One lysine sets the tone of this site: it sits in the middle of a short helical run of arginine, lysine and lysine, a patch of positive charge beside a strand of greasy and acidic residues. The target is the OB domain-containing protein from Methanocella paludicola, and the binder is an antibody Fv, a heavy-chain and a light-chain variable domain. No structure or outcome here is measured; all are computed, and every verdict on binding rests on a model's prediction about the interface.

Target sequence: MSQVVRRSLQKFYSKKLNKPRVYVGRLGDISFYRKKDGYRVLVSDVSLETGEPIADHLWIRSEVLPQTMGLTIGDIIRFTGIVQNYRKEDGSMDFGVDVVQESFAKGVMAI

Starting antibody: VH: QVHLQQSGAELMKPGASVKISCKATGYDFRYYFMEWVKQRPGHGLEWLGEIGPKEGEIHYNEKFKGKATFTTDTSSNTAYMQLSSLTSEDSAVYYCSRHGPEYGLDYWGQGTSVTVSS VL: DIVMTQATPSIPVTPGESVSISCRSNKSLLLYYGKYRLYWFLQRPGQSPRLLIFRVSNRASGVPDRFSGSGSGTAFTLRISRVEAADVGIYFCLQVRDDPLTFGAGTKLELK

Predicted complex (target, then binder):
Amino acid sequence: MSQVVRRSLQKFYSKKLNKPRVYVGRLGDISFYRKKDGYRVLVSDVSLETGEPIADHLWIRSEVLPQTMGLTIGDIIRFTGIVQNYRKEDGSMDFGVDVVQESFAKGVMAI
Amino acid sequence: QVHLQQSGAELMKPGASVKISCKATGYDFRYYFMEWVKQRPGHGLEWLGEIGPKEGEIHYNEKFKGKATFTTDTSSNTAYMQLSSLTSEDSAVYYCSRHGPEYGLDYWGQGTSVTVSS
Amino acid sequence: DIVMTQATPSIPVTPGESVSISCRSNKSLLLYYGKYRLYWFLQRPGQSPRLLIFRVSNRASGVPDRFSGSGSGTAFTLRISRVEAADVGIYFCLQVRDDPLTFGAGTKLELK
Repeated sequence: MSQVVRRSLQKFYSKKLNKPRVYVGRLGDISFYRKKDGYRVLVSDVSLETGEPIADHLWIRSEVLPQTMGLTIGDIIRFTGIVQNYRKEDGSMDFGVDVVQESFAKGVMAI
Repeated sequence: QVHLQQSGAELMKPGASVKISCKATGYDFRYYFMEWVKQRPGHGLEWLGEIGPKEGEIHYNEKFKGKATFTTDTSSNTAYMQLSSLTSEDSAVYYCSRHGPEYGLDYWGQGTSVTVSS
Repeated sequence: DIVMTQATPSIPVTPGESVSISCRSNKSLLLYYGKYRLYWFLQRPGQSPRLLIFRVSNRASGVPDRFSGSGSGTAFTLRISRVEAADVGIYFCLQVRDDPLTFGAGTKLELK
């Protein structure tokens, strides 16, 4: 499951051009990211807005607290994100999504 | 509207302890670190440390470790700082300030004066 | 610890003048991807500090556009054009790159 998620995101990564993409998922838990450098936002049942499945769950990075955009935990949300490469605590590399500032909105789950 | 209301001035004897409160309104208290800052004439502003209410994450300035203790009460949206074993060096104005990743220390309490005298 | 130096403790000004306030660090404040956690505050007499500039060059809400920030690496500047009487007070820089968070000693702006 987590291996499938990582490989799905890898195809969107480019060192030269990281194209923003629109995602849909269910807003979950929120915690601090690296002290006060932002938030880690849990999103479940993540797909592209086109319906392509991406992950059962994904921790995305945001400097904006989703609740300040009128969202509630449990909402279906959409957001614009850029795939980034990052190093995990154990030294391994992985792919995640950084939210484009203030792009959170209410969304509709794709079938 | 974001507001930080601190408890009133304290006149203390050496060796005592004091607990300063900072009540937050107008935002979700859980998702912003609370910073504590000391101001004395001639010493400028000194960071004492911070607490993240949701996870209870605490970072102390090593200079004040053991002197200051941070807690929060999320049911009342209040941050607390206790200063122990007071000396004249602890006479200062103490501020709380909210710290968010987007805007930094964007809101400050009005300050709490602590005076330690024999 | 990162040391923040404001070399000028006081600047006398006449209303309408422009002034620059310097802040230097002993270590690069670059965090990642060109981001800097460098902030400017004003403390007016008898008041709490007020955020003026966040992340080097961004004005906080309600701060007039005659305030501007610039800099990179280890050197940062707050510029105030057309100084007004209400600008009197002490200006502090703050770094949030490393713990402990550290302030400059402040630069007092005062009317001649």

Antibody residues are numbered sequentially along each chain. The lysine is target Lys35, with Arg34 and Lys36 on either side. In the starting model, heavy-chain Phe33 and His59 lie against it and light-chain Asp99 forms a salt bridge with it. Heavy-chain Tyr31 and Tyr32 cover target Leu65 nearby. Each trial below makes its change on the best design so far.

## Trial 1: heavy-chain position 31

Could you say whether Tyr31His, in the first heavy-chain loop (CDR-H1), is a favourable change for binding the target? No, it is predicted to be strongly unfavourable, and Tyr31 stays. Tyr31 lies against target Ile30 and Leu65, while its backbone hydrogen-bonds to target Tyr39. With His31 the model finds no placement it trusts. Histidine is smaller and more polar than tyrosine, which probably suits this greasy patch less well.

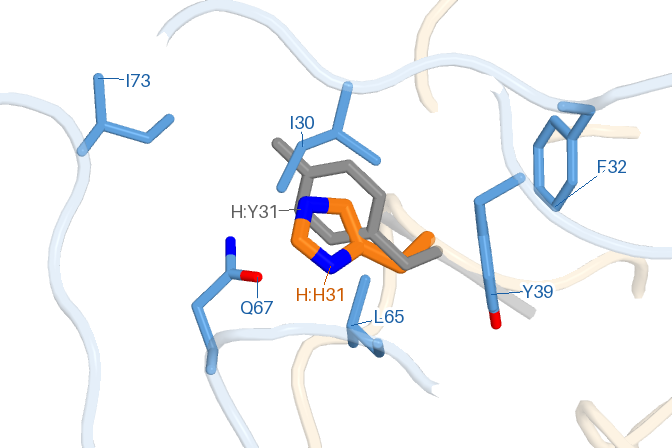
Heavy-chain Tyr31His laid onto the earlier design's pose, with the old side chain gray, the new one orange and target residues including Ile30, Tyr39 and Leu65 blue. Here and below, any dashes link polar atoms that lie close in one sampled model; the text counts only contacts that most of the models share.

## Trial 2: heavy-chain position 31 and light-chain position 31

Should heavy-chain Tyr31Arg, made together with light-chain Leu31Ala in CDR-L1, be avoided? Yes, predicted binding drops a long way, and neither change is kept. The heavy-chain tyrosine has the contacts just described; light-chain Leu31 has no steady contact with the target. Neither new residue gets a reliable placement. A positive charge is likely a poor match for Ile30 and Leu65, but the pair cannot be split into separate effects.

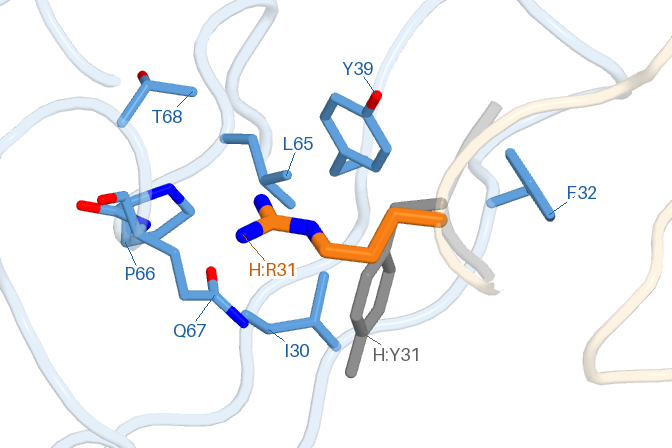
Heavy-chain Tyr31Arg laid onto the earlier design's pose, near target Ile30, Tyr39 and Leu65.

## Trial 3: heavy-chain position 32

What is the predicted binding outcome of heavy-chain Tyr32Glu, one step along CDR-H1? A large reduction, so Tyr32 remains. The tyrosine rests against target Leu65, and the model cannot place its replacement with confidence. Glutamate swaps an aromatic ring for a negative charge, which a leucine has little to offer; that is the likely reason.

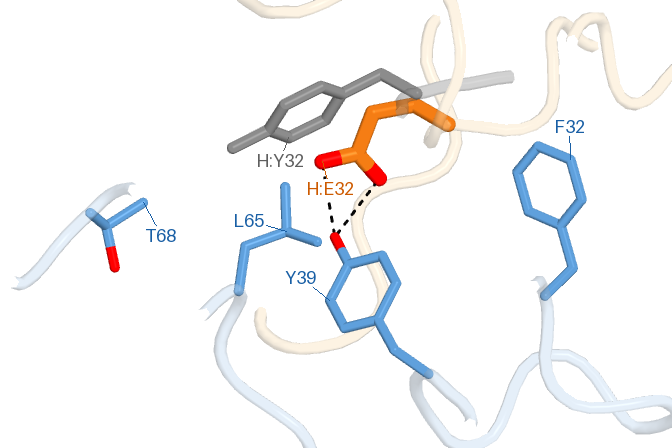
Heavy-chain Tyr32Glu, with target Phe32, Tyr39, Leu65 and Thr68 drawn.

## Trial 4: heavy-chain position 100

Choose one label for heavy-chain Gly100Ala, in CDR-H3: beneficial, detrimental or neutral. Beneficial, by prediction, and Ala100 is carried forward. Neither glycine nor alanine has a steady contact with the target. The gains appear on the light chain, where Tyr32 now lies against target Asp37 and Arg55 forms a salt bridge with target Glu63. These may account for the improvement, but the contacts do not show how one added methyl group brings them about.

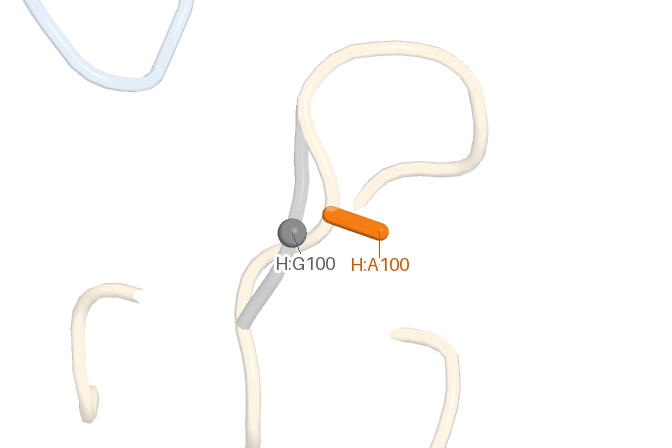
Heavy-chain Gly100Ala, with no target residue close enough to be drawn.

## Trial 5: heavy-chain position 101

Is heavy-chain Pro101Ser, the next residue in CDR-H3, a favourable change for binding the target? No, it is predicted to be unfavourable, and Pro101 stays. The proline lies against target Gly38 and Tyr39. Serine keeps Gly38, adding a side-chain hydrogen bond to its backbone, but loses Tyr39. On the light chain, Tyr33 gains contact with target Arg61 while Arg37 loses its salt bridge with Glu63. Serine's smaller, more polar side chain probably covers the tyrosine less well.

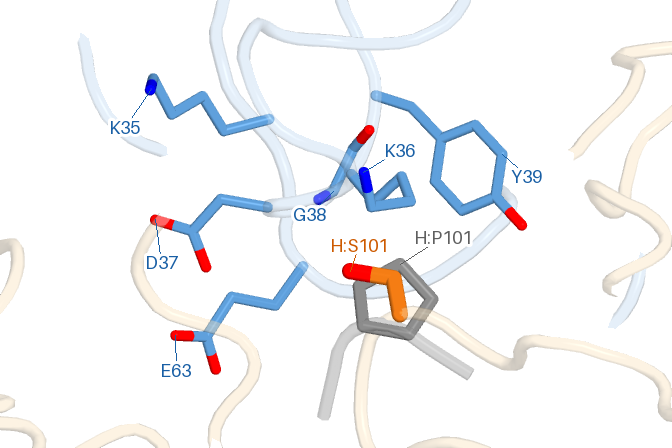
Heavy-chain Pro101Ser, with target residues including Gly38, Tyr39 and Glu63 drawn.

## Trial 6: heavy-chain positions 32 and 33

Should heavy-chain Tyr32Glu combined with Phe33Leu be avoided? Yes, predicted binding falls sharply, and both original residues stay. Tyr32 covers target Leu65 and Phe33 lies against target Phe32; neither replacement is placed reliably. Tyr32Glu alone did similar damage in Trial 3, so it may explain much of this result. What leucine does by itself remains unknown.

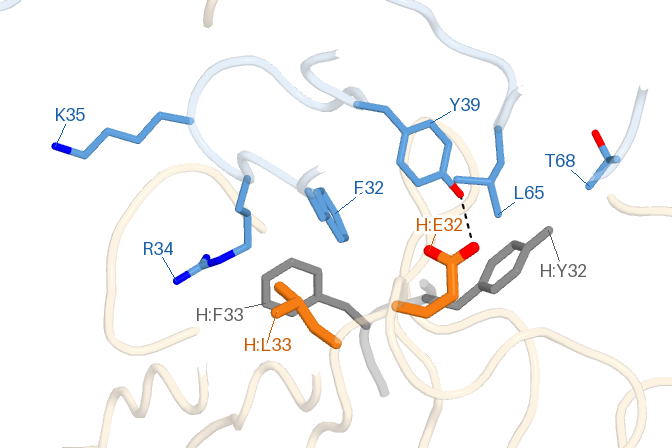
Heavy-chain Tyr32Glu and Phe33Leu, with target residues including Phe32, Lys35 and Leu65 drawn.

## Trial 7: heavy-chain position 102 and light-chain position 32

What is the predicted binding outcome of heavy-chain Glu102Arg, in CDR-H3, made with light-chain Tyr32Glu, in CDR-L1? An improvement, and both changes are carried forward. Heavy-chain Glu102 touches target Gln101 but sits near target Glu102, a like charge. Arg102 instead forms a salt bridge with target Glu63, a plausible source of the gain. Light-chain Tyr32, however, gives up its contacts with target Asp37 and Arg61, and Glu32 makes no steady ones. Light-chain Arg37 also loses its salt bridge with Glu63. The two changes have not been separated.

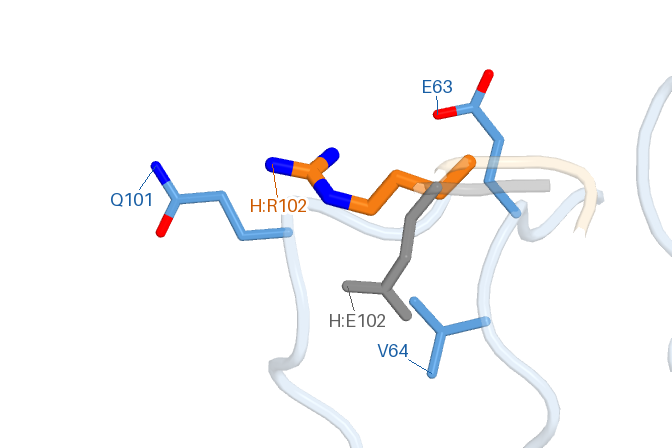
Heavy-chain Glu102Arg, with target Glu63, Val64 and Gln101 drawn.

## Trial 8: heavy-chain position 102

Choose one label for heavy-chain Arg102Ser: beneficial, detrimental or neutral. Detrimental, by prediction, so Arg102 stays. The salt bridge with target Glu63 disappears, leaving serine in slight contact with Glu63 and Gln101. Serine is short and uncharged, so it cannot replace that attraction, which probably explains the drop. With light-chain Glu32 unchanged, this trial supports arginine over serine, though not directly over the original glutamate.

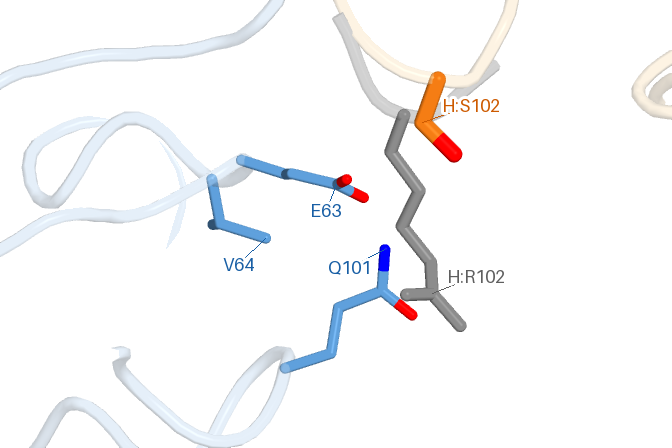
Heavy-chain Arg102Ser, with target Glu63, Val64 and Gln101 drawn.

## Trial 9: heavy-chain positions 32 and 99

Could you say whether heavy-chain Tyr32Phe with His99Tyr, in CDR-H1 and CDR-H3, is a favourable pair of changes? It is predicted to be neutral, neither favourable nor harmful, and neither change is kept. Phe32 still covers target Leu65, as an aromatic ring plausibly can. Tyr99 leaves target Lys36 for Phe32 and Asp37, with a hydrogen bond to Asp37. The pose shifts too: heavy-chain Glu50 pairs with target Arg34, while heavy-chain Phe33 loses Lys35 and Lys36. Gains and losses may cancel, but the pair hides each change's own effect.

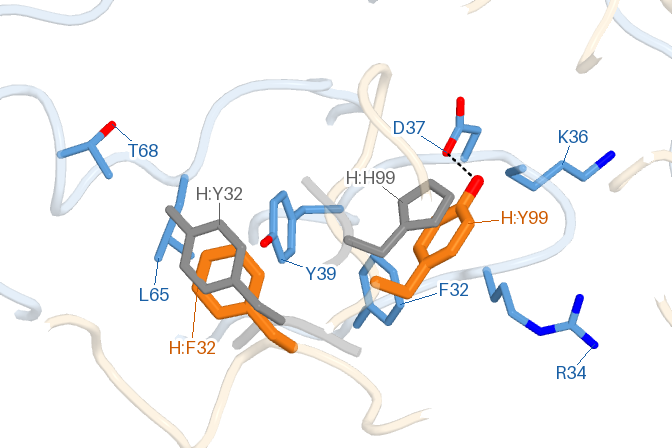
Heavy-chain Tyr32Phe and His99Tyr, with target residues including Phe32, Lys36, Asp37 and Leu65 drawn.

## Trial 10: heavy-chain positions 30 and 101

Should heavy-chain Arg30Met together with Pro101Glu be avoided? Yes, predicted binding drops heavily, and the best design so far is unchanged. Arg30 only grazes target Phe32, whereas Pro101 lies against Lys36, Asp37, Gly38 and Tyr39. The model places neither replacement with confidence. Glutamate brings a negative charge close to Asp37, which may contribute, but the blame cannot be divided between the two.

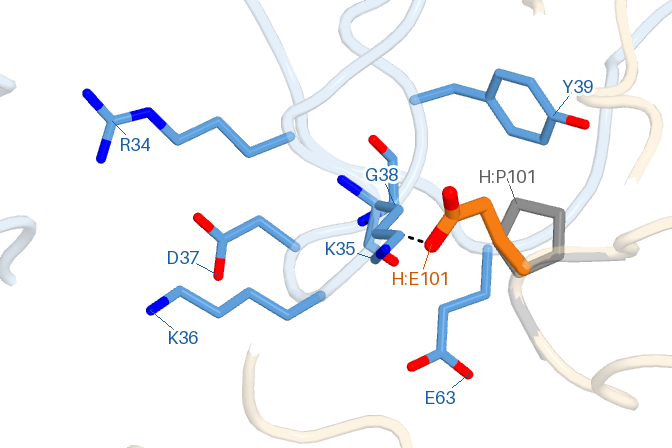
Heavy-chain Pro101Glu, with target residues including Lys36, Asp37, Gly38 and Tyr39 drawn.

## Trial 11: heavy-chain position 33

What is the predicted binding outcome of heavy-chain Phe33Val, in CDR-H1? An improvement, and Val33 is carried forward. Phenylalanine touches target Phe32, Lys35 and Lys36; valine keeps only Phe32. The pose shifts, and heavy-chain Glu50 trades its salt bridge with target Lys36 for one with Arg34. There are costs: His59 loses Lys35, and heavy-chain Glu55 comes near the like charge of target Asp29. Valine's smaller size may leave room for the new arrangement.

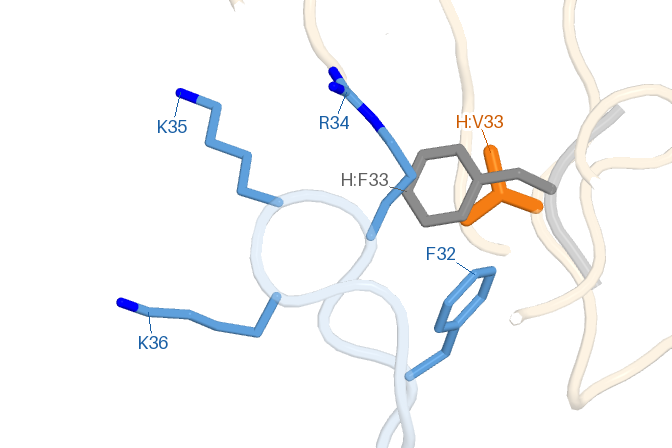
Heavy-chain Phe33Val, with target Phe32, Arg34, Lys35 and Lys36 drawn.

## Trial 12: light-chain position 39

Choose one label for light-chain Tyr39Ala, in CDR-L1: beneficial, detrimental or neutral. Detrimental, and by a large predicted margin, so Tyr39 stays. This tyrosine has only a slight contact with target Asp37, and alanine has none. Yet the pose shifts: heavy-chain Glu50 returns from Arg34 to Lys36, and heavy-chain Lys54 loses its hydrogen bond to the backbone of target Ile30. The bulky ring may matter more for supporting the pose than for touching the target.

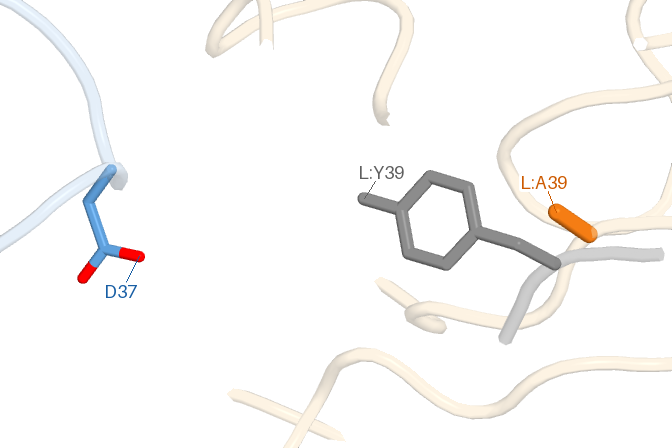
Light-chain Tyr39Ala, with target Asp37 drawn.

## Trial 13: heavy-chain position 101

Is heavy-chain Pro101Ser a favourable change on the current best design, which now carries Val33 and Arg102? No, it is predicted to be strongly unfavourable, and Pro101 stays. Here the proline reaches target Phe32, Gly38, Tyr39 and Glu63; serine keeps only Tyr39. Heavy-chain Arg102 also loses its backbone hydrogen bond to Asp37. Serine's smaller, more polar side chain is again the likely weakness.

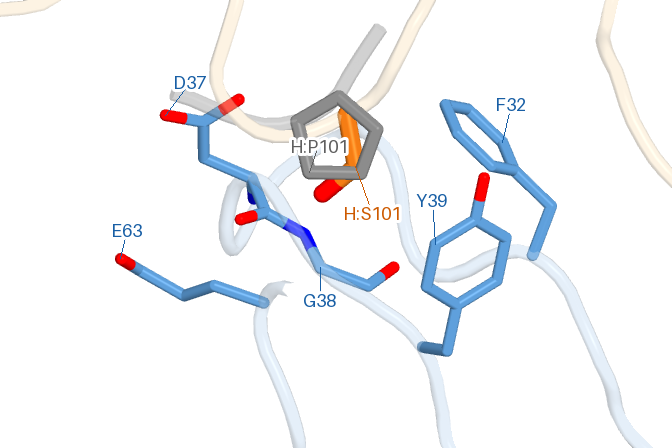
Heavy-chain Pro101Ser, with target Phe32, Asp37, Gly38, Tyr39 and Glu63 drawn.

## Trial 14: heavy-chain position 99 and light-chain position 35

Should heavy-chain His99Tyr, made with light-chain Lys35Tyr, be avoided? Not necessarily; the pair is predicted to be neutral, and neither change is kept. His99 lies against target Phe32 and Arg34, while Tyr99 moves to Asp37 and hydrogen-bonds with it. Light-chain Lys35 trades a slight contact with target Glu63 for slight ones with Lys36 and Asp37. Elsewhere, heavy-chain Glu50 no longer lies against Arg34, but Pro53 gains Phe32. One set of contacts may simply offset the other.

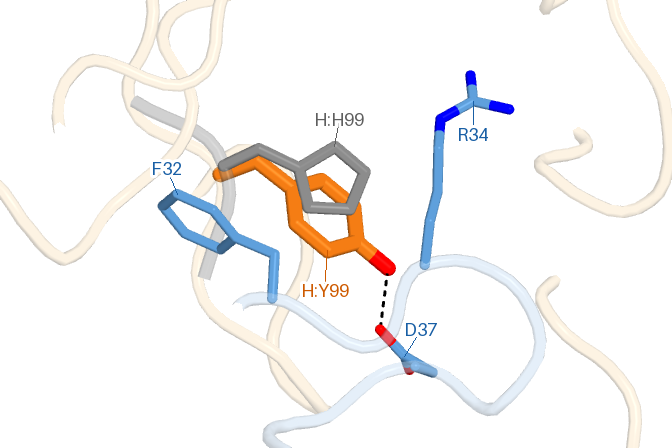
Heavy-chain His99Tyr, with target Phe32, Arg34 and Asp37 drawn.

## Trial 15: light-chain position 39

What is the predicted binding outcome of light-chain Tyr39Met? A large reduction, so Tyr39 stays. The slight contact with target Asp37 goes, and heavy-chain His99 and Pro101 both lose target Phe32. Methionine is sizeable but not aromatic, so bulk alone probably does not replace this tyrosine.

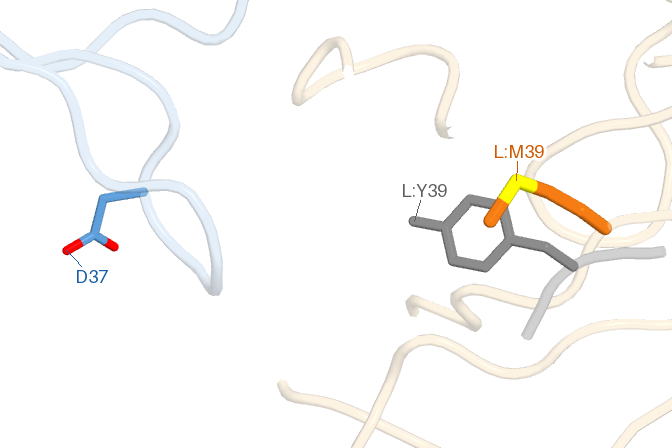
Light-chain Tyr39Met, with target Asp37 drawn.

## What this target wants from a binder

The overall best design is the one from Trial 11. It carries heavy-chain Phe33Val, Gly100Ala and Glu102Arg, plus light-chain Tyr32Glu, and is predicted to bind far better than the start, with moderate confidence in its modelled interface.

Final antibody: VH: QVHLQQSGAELMKPGASVKISCKATGYDFRYYVMEWVKQRPGHGLEWLGEIGPKEGEIHYNEKFKGKATFTTDTSSNTAYMQLSSLTSEDSAVYYCSRHAPRYGLDYWGQGTSVTVSS VL: DIVMTQATPSIPVTPGESVSISCRSNKSLLLEYGKYRLYWFLQRPGQSPRLLIFRVSNRASGVPDRFSGSGSGTAFTLRISRVEAADVGIYFCLQVRDDPLTFGAGTKLELK

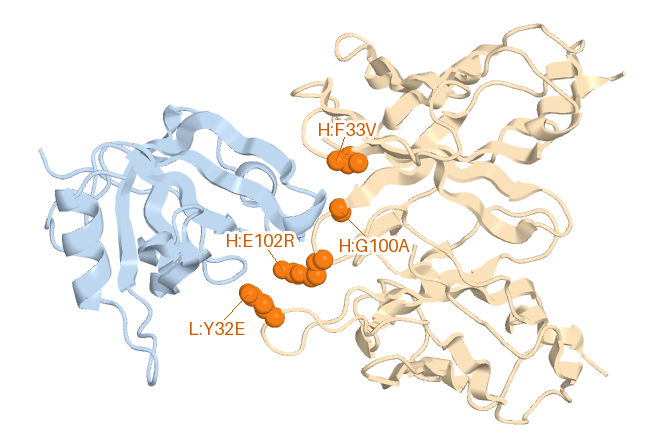
The whole final complex, target pale blue and binder pale orange, with the side chains that differ from the start shown as orange spheres.

The predictions favor aromatic residues in CDR-H1 against the greasy patch: tyrosine at heavy-chain 31, and tyrosine at 32, where phenylalanine was tolerated alongside another change. At 33, the smaller valine is preferred to phenylalanine. In CDR-H3, they favor proline at 101, alanine over glycine at 100, and arginine over serine at 102, facing target Glu63. Light-chain Tyr39 should stay, despite its slight contact.

Charges should be matched. In the final model, heavy-chain Glu50 and light-chain Asp99 pair with target Arg34, heavy-chain Lys54 with Asp29, and light-chain Arg37 and Arg55 with Asp37, Arg55 also reaching Glu63. None of these five was changed, so their importance is expected rather than tested.

What to avoid, on these predictions, is histidine at heavy-chain 31, glutamate at 32 and serine at 101. Arginine at 31 and glutamate at 101 also look risky, though each was tried only with a partner. Tyrosine at 99 offers no clear gain in either pairing, and the separate value of light-chain Glu32 remains open.